# Side-chain swaps in an antibody Fv against a bacterial winged helix-turn-helix protein

Target sequence: MQETIGMTAGLVWNYLNTNGPATTLKLKSALGISNSQLHLALGWLARENKIEITQLKHTCRISLGQ

Starting Fv: VH: QVQLQESGPGLVKPSETLSLTCTVSGGSVSSRDYFWGWIRQPPGKGLEWIGSIYYRGLTYYNPSLKSRVTISVDTSKNQFSLKMNSMTAADTAVYYCARIDYISSSYSPFLISLYLQYWGQGTLVTVSS VL: QSALTQPPSVSGAPGQRVAISCTGSSANIGAGNDVHWYQQLPRTAPKLLIYGNSKRPSGVPDRFSGSQSGTSASLVITGLQPEDEADYFCQSSNNYTFHVVFGTGTKVTVL

Modelled complex:
Amino acid sequence: MQETIGMTAGLVWNYLNTNGPATTLKLKSALGISNSQLHLALGWLARENKIEITQLKHTCRISLGQ
Amino acid sequence: QVQLQESGPGLVKPSETLSLTCTVSGGSVSSRDYFWGWIRQPPGKGLEWIGSIYYRGLTYYNPSLKSRVTISVDTSKNQFSLKMNSMTAADTAVYYCARIDYISSSYSPFLISLYLQYWGQGTLVTVSS
Amino acid sequence: QSALTQPPSVSGAPGQRVAISCTGSSANIGAGNDVHWYQQLPRTAPKLLIYGNSKRPSGVPDRFSGSQSGTSASLVITGLQPEDEADYFCQSSNNYTFHVVFGTGTKVTVL
Repeated sequence: MQETIGMTAGLVWNYLNTNGPATTLKLKSALGISNSQLHLALGWLARENKIEITQLKHTCRISLGQ
Repeated sequence: QVQLQESGPGLVKPSETLSLTCTVSGGSVSSRDYFWGWIRQPPGKGLEWIGSIYYRGLTYYNPSLKSRVTISVDTSKNQFSLKMNSMTAADTAVYYCARIDYISSSYSPFLISLYLQYWGQGTLVTVSS
Repeated sequence: QSALTQPPSVSGAPGQRVAISCTGSSANIGAGNDVHWYQQLPRTAPKLLIYGNSKRPSGVPDRFSGSQSGTSASLVITGLQPEDEADYFCQSSNNYTFHVVFGTGTKVTVL
């Protein structure tokens, strides 16, 4: 369970590092992860100051932190 | 149970491309549970990680080698492969494939640590005229 | 990507204790990256010896132990045996980039 959060966090971080900012929908489809897995990982990454989450009208855009 | 076997040429000419394949038995290269990696060791020297491939073809490369390395997977043959361009004498080494396992880090359950559980026997690649 | 630093060699008589250090930095071992250890017998592939700082895979004798503190890790061999003569490598990984880094390697000689 915790390994899944850490794995997903690394997958998301690497995707953003390679491809730039992405929506949550794009991250799910590109990484083959569930909505639940993504949001737990985003919570962890945000807690660790690794990402910024920008609320858009119909989705969120995720980018690496400064 | 899991066995890894490297295959490919033992001799490569300078400037040419090395192509190696690792055949996996006793497990699936498409499993979400593992990364699959390439490591090299120049004769009498230390180990250097080249890169790894994960589920859905996601790849991770050593920054010092990234510009000339490609790792790929063939799920139908249960194999993963290494291509390394522009070979020089400095690339002479034993090349290993490995299964890379992950566990929760000792410092946080929300971080992972990677280690090389199973190694192939290694194949010597010599770069010479 | 910096290698982890190990002494080039250590030696001991049969039955003695030897320790191998693996020194990193605040950016790797000191940042919470676990350390793993491999034994490489002459002309063979490396074999996992210790993972997660201190865990032994099945089949590894309990005379091998690992620990980590601060920016360094240590592999200790007690009751040194002639078959322990090998090269030993430490290794860590980055929790986010998934990059793998090995130590410089230590040759253990049994006197």

The site is mostly helical, taking in target residues from Gln2 to Asn14, the turn around Leu31 and Gly32, and Trp44, Leu45 and Lys50. Numbering runs sequentially along each chain, without an antibody scheme. All structures and effects here are model predictions, untested by experiment. Each candidate is built on the baseline, the best design so far.

## Heavy-chain Ile103 to Arg

Ile103, in CDR-H3, only grazes target Glu3. With Arg, the complex is predicted to form less readily. No reliable pose emerges, and so faint an original contact doesn't explain the loss.

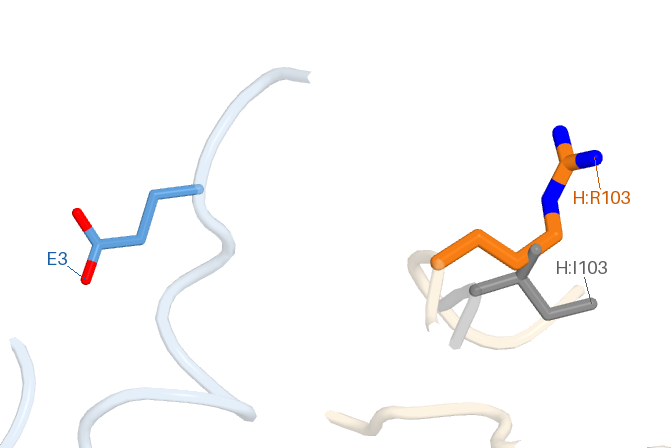
Heavy-chain Ile103 to Arg beside target Glu3, with the old side chain gray, the new one orange and target residues blue. These views use one predicted model apiece and draw its polar contacts as dashes; the discussion ignores those that don't recur across predictions.

## Heavy-chain Tyr102 to Ile; light-chain Tyr96 to Leu, Phe98 to Tyr

Tyr102 rests on target Met7. In CDR-L3, Tyr96 lies against target Trp13, Leu45 and Lys50 and hydrogen-bonds through backbone to Asn14, while Phe98 covers Met7, Gly10 and Leu11. Introducing these swaps sharply lowers predicted affinity. The pose is uncertain, perhaps because three aromatic contacts change at once.

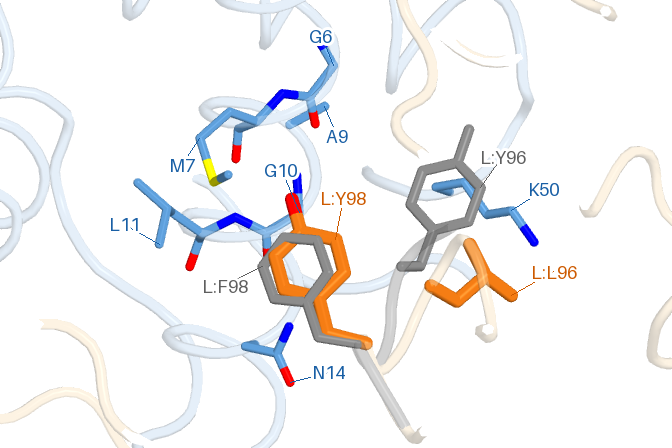
Light-chain Tyr96 to Leu and Phe98 to Tyr, overlaid on the baseline pose near target Met7, Leu11 and Lys50.

## Heavy-chain Phe110 to Gln

Phe110, in CDR-H3, meets target Gln2, Ile5 and Trp44. Predicted affinity goes down, with no dependable pose. A polar amide probably suits the greasy Ile5 and Trp44 poorly.

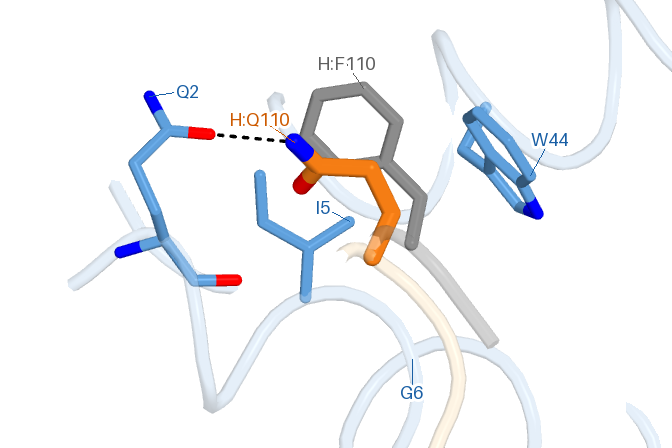
Heavy-chain Phe110 to Gln with target Gln2, Ile5 and Trp44.

## Heavy-chain Gly57 to Asp, Leu58 to Met; light-chain Asn33 to Tyr

Of these, only Leu58 in CDR-H2 has a steady contact, with target Leu31. The complex is predicted to form more readily, and this becomes the baseline.

Met58 keeps that contact, while Asp57 and Tyr33 make no lasting ones. Heavy-chain Arg32 gains a hydrogen bond to the target Leu31 backbone, and heavy-chain Arg56 lets go of target Ser29 and Gly32. The loops may settle better here, but no single swap can be credited.

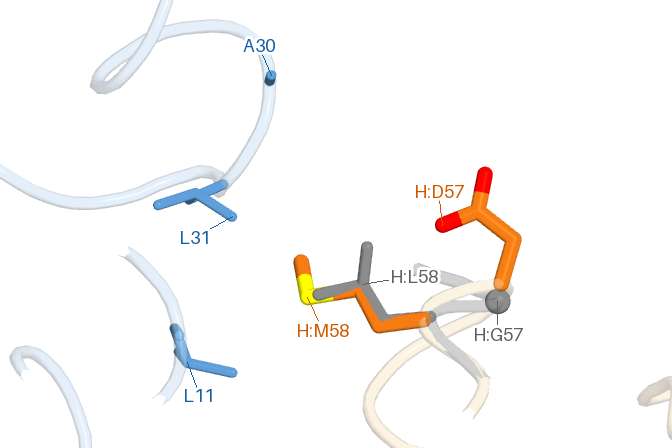
Heavy-chain Leu58 to Met and Gly57 to Asp near target Leu11, Ala30 and Leu31.

## Heavy-chain Arg32 to Ile

Arg32, in CDR-H1, hydrogen-bonds to the backbone of target Leu31 and Gly32. Introducing Ile greatly lowers predicted affinity. The Fv can't be placed with confidence, likely because Ile has no side-chain donor for those carbonyls.

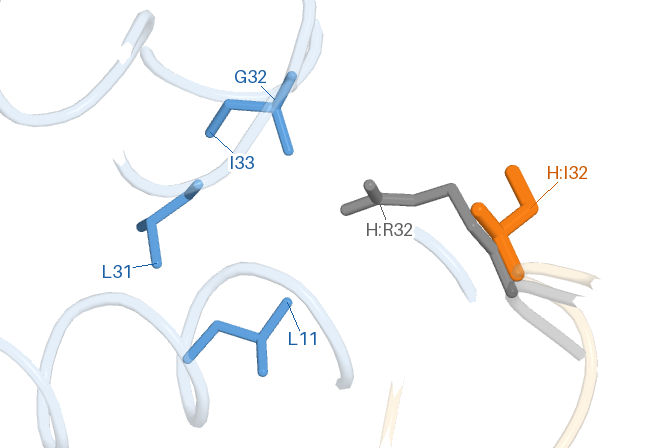
Heavy-chain Arg32 to Ile beside target Leu31, Gly32 and Ile33.

## Heavy-chain Met58 to Glu, Tyr60 to His, Ile112 to Leu

Met58 touches target Leu31, Tyr60 lies on Asn14, and Ile112 in CDR-H3 spans Glu3, Gly6 and Met7. Predicted affinity goes far down, and the pose is unresolved. A charge against Leu31 is one plausible cause among three.

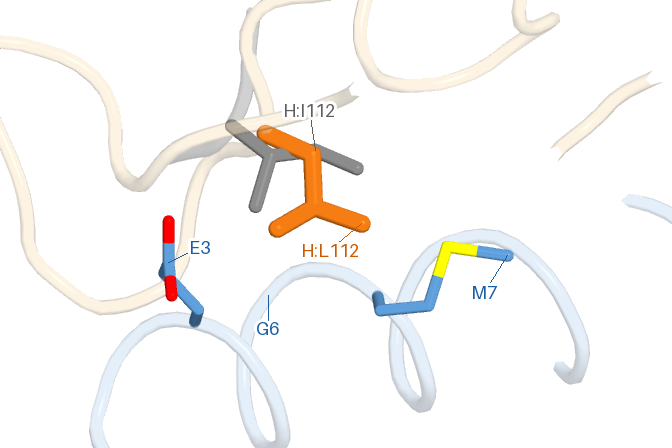
Heavy-chain Ile112 to Leu, overlaid on the baseline pose by target Glu3, Gly6 and Met7.

## Heavy-chain Ile103 to Pro, Ile112 to Pro; light-chain Asn95 to Ser

Ile103 brushes target Glu3, Ile112 covers Glu3, Gly6 and Met7, and Asn95 in CDR-L3 skims Gly10. The complex is expected to form much less readily.

Pro103 makes no steady contact, Pro112 keeps only Met7, and Ser95 skims Gly6 and Gly10. Heavy-chain Ser104 loses its backbone hydrogen bond to target Glu3, and heavy-chain Pro109 and Phe110 leave Gln2. Two new prolines may distort CDR-H3.

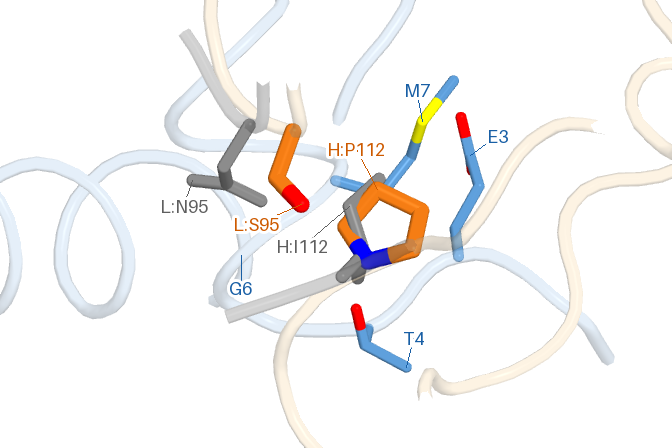
Heavy-chain Ile112 to Pro and light-chain Asn95 to Ser near target Glu3, Gly6 and Met7.

## Heavy-chain Tyr54 to Glu, Phe110 to Val; light-chain Tyr96 to Phe

Tyr54, in CDR-H2, covers target Met7 and Leu11. Phe110 and Tyr96 flank the target's Trp44 and Leu45. Introducing the three swaps steeply lowers modelled affinity, leaving no trustworthy pose. A carboxylate on the Met7 and Leu11 patch looks costly, though it isn't tested alone.

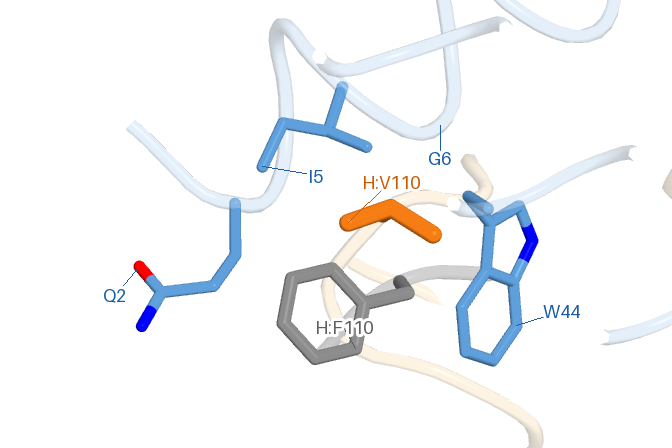
Heavy-chain Phe110 to Val, overlaid on the baseline pose by target Ile5 and Trp44.

## Heavy-chain Met58 to Gln, Phe110 to Leu, Ile112 to Ala

These residues contact target Leu31, the Ile5 and Trp44 pair, and the Glu3 to Met7 stretch, respectively. Predicted affinity falls a long way, with no clear pose. Each swap sheds nonpolar surface, and the losses may add up.

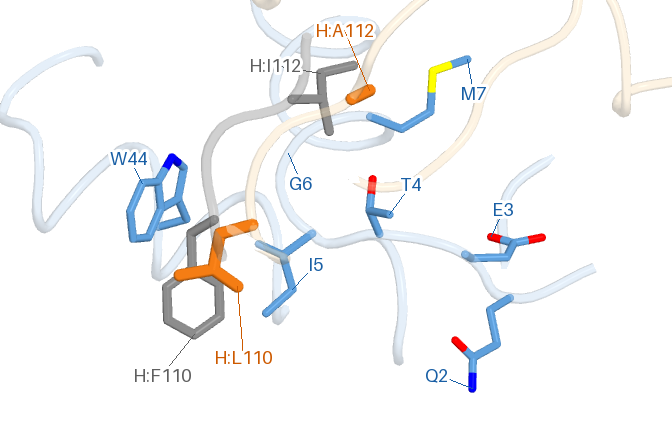
Heavy-chain Phe110 to Leu and Ile112 to Ala with target Ile5, Met7 and Trp44.

## Heavy-chain Phe35 to Ile; light-chain Tyr96 to Trp, Phe98 to Asn

Phe35 in CDR-H1 and Phe98 both press on target Met7, while Tyr96 lies against Trp13, Leu45 and Lys50. The complex is predicted to form far less readily. No pose is convincing, possibly because Met7 loses two surrounding rings.

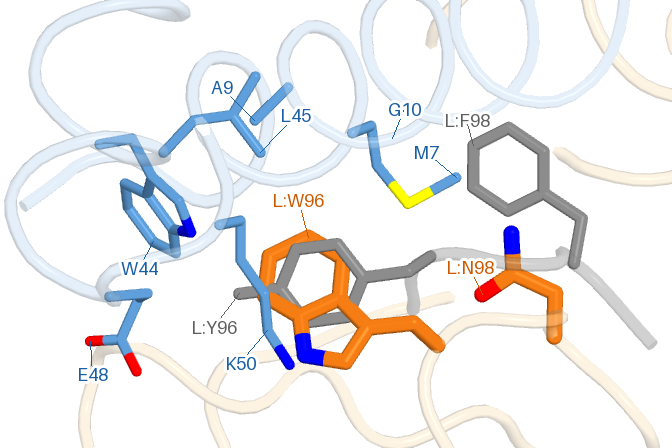
Light-chain Tyr96 to Trp and Phe98 to Asn near target Met7, Gly10 and Leu45.

## Heavy-chain Phe35 to Ile, Ser108 to Leu; light-chain Phe98 to Asn

The same two rings on target Met7 change, along with Ser108, which just reaches target Trp44. Introducing this set also lowers predicted affinity greatly and leaves the pose in doubt. Tyr96 is intact here, so suspicion falls on the shared pair of swaps.

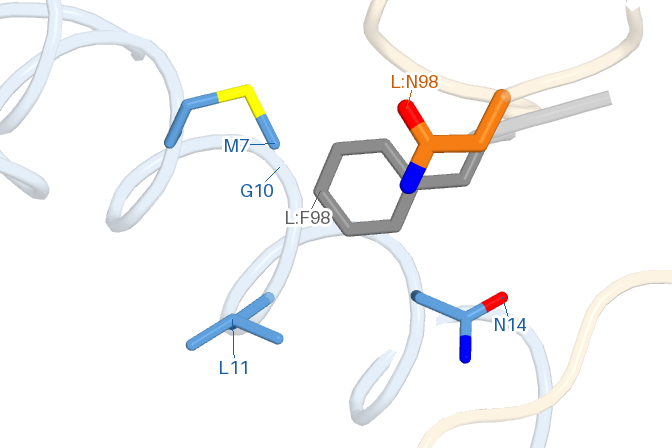
Light-chain Phe98 to Asn with target Met7, Gly10 and Leu11.

## Heavy-chain Tyr54 to Met, Ser104 to Ala, Phe110 to Ala

Tyr54 covers target Met7 and Leu11, and Ser104 has a backbone hydrogen bond to Glu3. Phe110 touches target Gln2, Ile5 and Trp44, with a backbone hydrogen bond to Trp44. Predicted affinity stays about the same, and the baseline is kept.

Met54 holds only Leu11 and Ala104 loses Glu3, but Ala110 still meets Ile5 and Trp44 and bonds backbone to backbone with Gly6. Heavy-chain Tyr55 and Arg56 gain hydrogen bonds to the target backbone at Leu31 and Ser29. Heavy-chain Arg32 loses its Leu31 bond, and Met58 moves from Leu31 to Leu11. Gains seem to offset losses, so neither ring is indispensable in this combination.

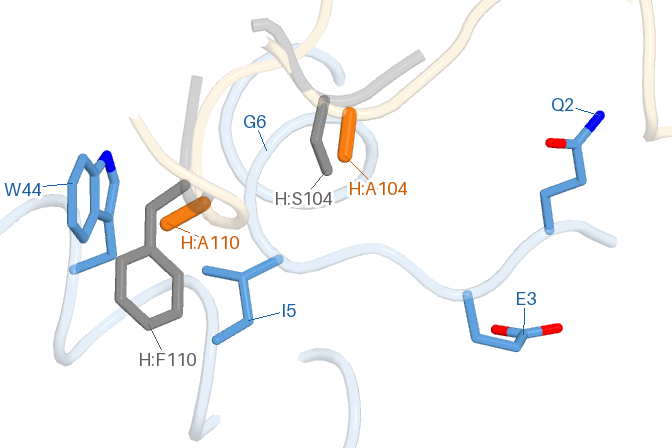
Heavy-chain Phe110 to Ala and Ser104 to Ala near target Glu3, Ile5, Gly6 and Trp44.

## Heavy-chain Tyr60 to Ser

Tyr60, in CDR-H2, lies on target Asn14. With Ser, the complex is expected to form much less readily. Ser60 hardly reaches Asn14, and heavy-chain Met58 abandons target Leu31 for Leu11 and Asn14. The ring probably fills space that a small hydroxyl side chain cannot.

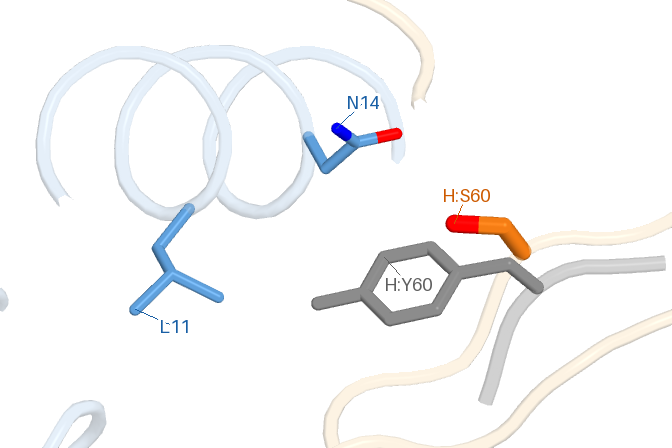
Heavy-chain Tyr60 to Ser beside target Leu11 and Asn14.

## Light-chain Asn95 to Ser

Asn95 only skims target Gly10. Introducing Ser alone greatly raises predicted affinity, giving a new baseline.

Ser95 lightly touches target Gly6 and Gly10, and neighboring light-chain Tyr96 gains a hydrogen bond to target Trp44. The smaller side chain may let CDR-L3 sit better against this glycine-bearing helix face. The earlier loss with Ser95 therefore points to the accompanying prolines.

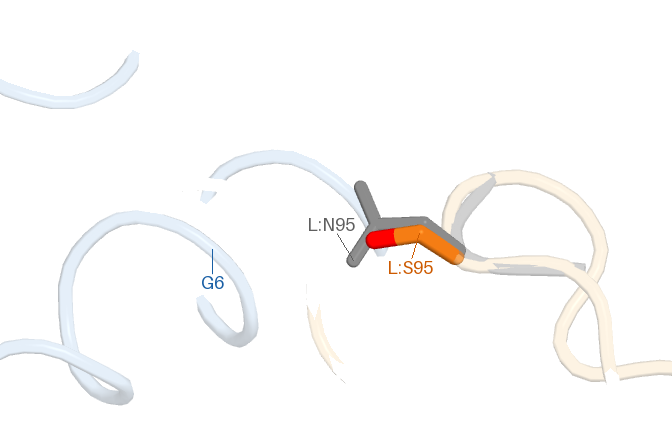
Light-chain Asn95 to Ser next to target Gly6.

## Heavy-chain Tyr54 to Arg, Ile103 to Gly; light-chain Ser95 to Asp

Tyr54 covers target Met7 and Leu11, Ile103 grazes Glu3, and Ser95 skims Gly6 and Gly10. Predicted affinity goes down sharply.

Arg54 forms a salt bridge with Glu3 and keeps Met7 but loses Leu11. Gly103 and Asp95 make no steady contacts. Light-chain Tyr96 picks up target Ala9, while heavy-chain Arg32, Pro109 and Ile112 lose Leu31, Gln2 and Glu3, respectively. The new charge pair apparently can't repay these scattered losses.

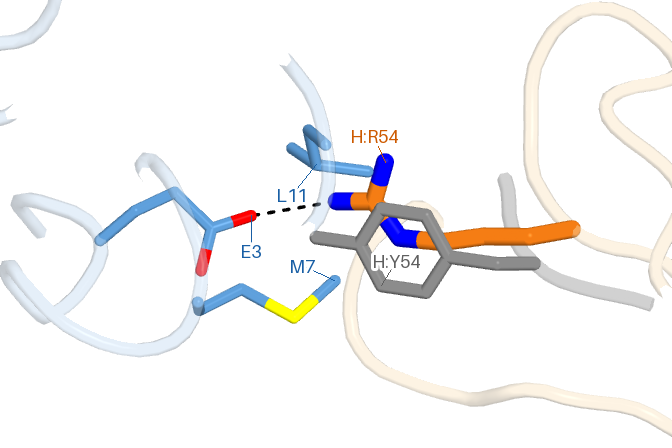
Heavy-chain Tyr54 to Arg with target Glu3, Met7 and Leu11.

## Heavy-chain Tyr60 to His, Tyr102 to Asn; light-chain Tyr96 to Gln

Tyr60 lies on target Asn14 and Tyr102 on Met7. Tyr96 contacts target Trp13, Leu45 and Lys50 and hydrogen-bonds to Asn14 and Trp44. The complex is predicted to form far less readily, without a credible pose. Three smaller polar residues likely give up too much packing.

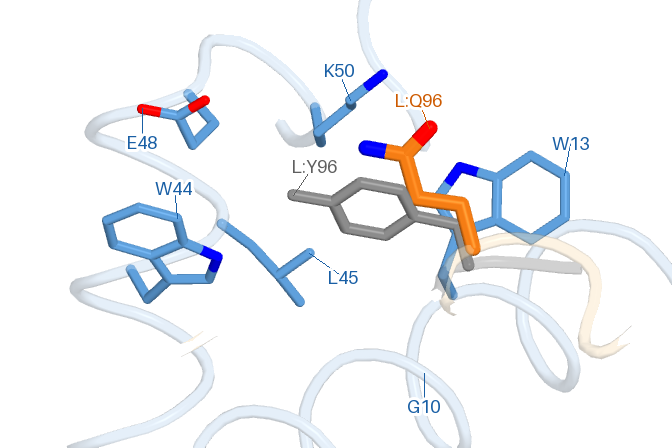
Light-chain Tyr96 to Gln, overlaid on the baseline pose by target Trp13, Trp44, Leu45 and Lys50.

## The best design and what this target wants

The best design carries heavy-chain Gly57 to Asp and Leu58 to Met, plus light-chain Asn33 to Tyr and Asn95 to Ser. It is predicted to bind far better than the start, with a confidently modelled interface.

Final Fv: VH: QVQLQESGPGLVKPSETLSLTCTVSGGSVSSRDYFWGWIRQPPGKGLEWIGSIYYRDMTYYNPSLKSRVTISVDTSKNQFSLKMNSMTAADTAVYYCARIDYISSSYSPFLISLYLQYWGQGTLVTVSS VL: QSALTQPPSVSGAPGQRVAISCTGSSANIGAGYDVHWYQQLPRTAPKLLIYGNSKRPSGVPDRFSGSQSGTSASLVITGLQPEDEADYFCQSSNSYTFHVVFGTGTKVTVL

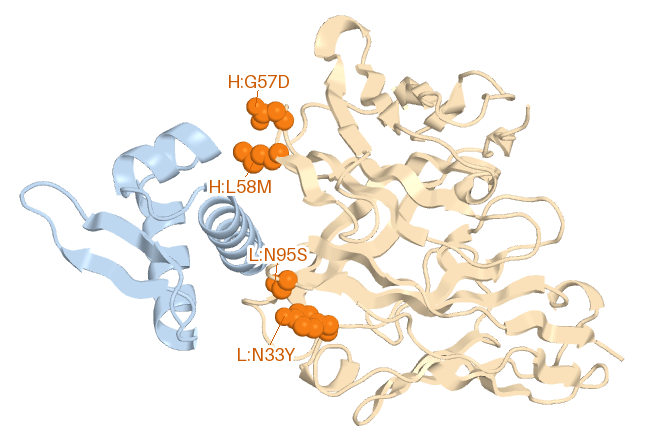
The final complex, with the target pale blue, the binder pale orange and side chains that differ from the start as orange spheres.

The predictions favor nonpolar cover around target Met7 and Leu11, supplied by heavy-chain Phe35, Tyr54, Tyr102 and Ile112 and light-chain Phe98. They also favor light-chain Tyr96 against target Trp13 and Leu45, hydrogen-bonding to Trp44. All of these are changed only in groups, so their individual worth is uncertain.

Single swaps give firmer support to a long hydrogen-bond donor at heavy-chain 32, a ring at heavy-chain 60 and a small Ser at light-chain 95. Heavy-chain 110 appears to prefer a nonpolar side chain, though Ala can serve in one combination.

The predictions argue against polar or charged residues on the nonpolar patches, Arg at heavy-chain 103, paired new prolines in CDR-H3, and stripping several rings from around target Met7.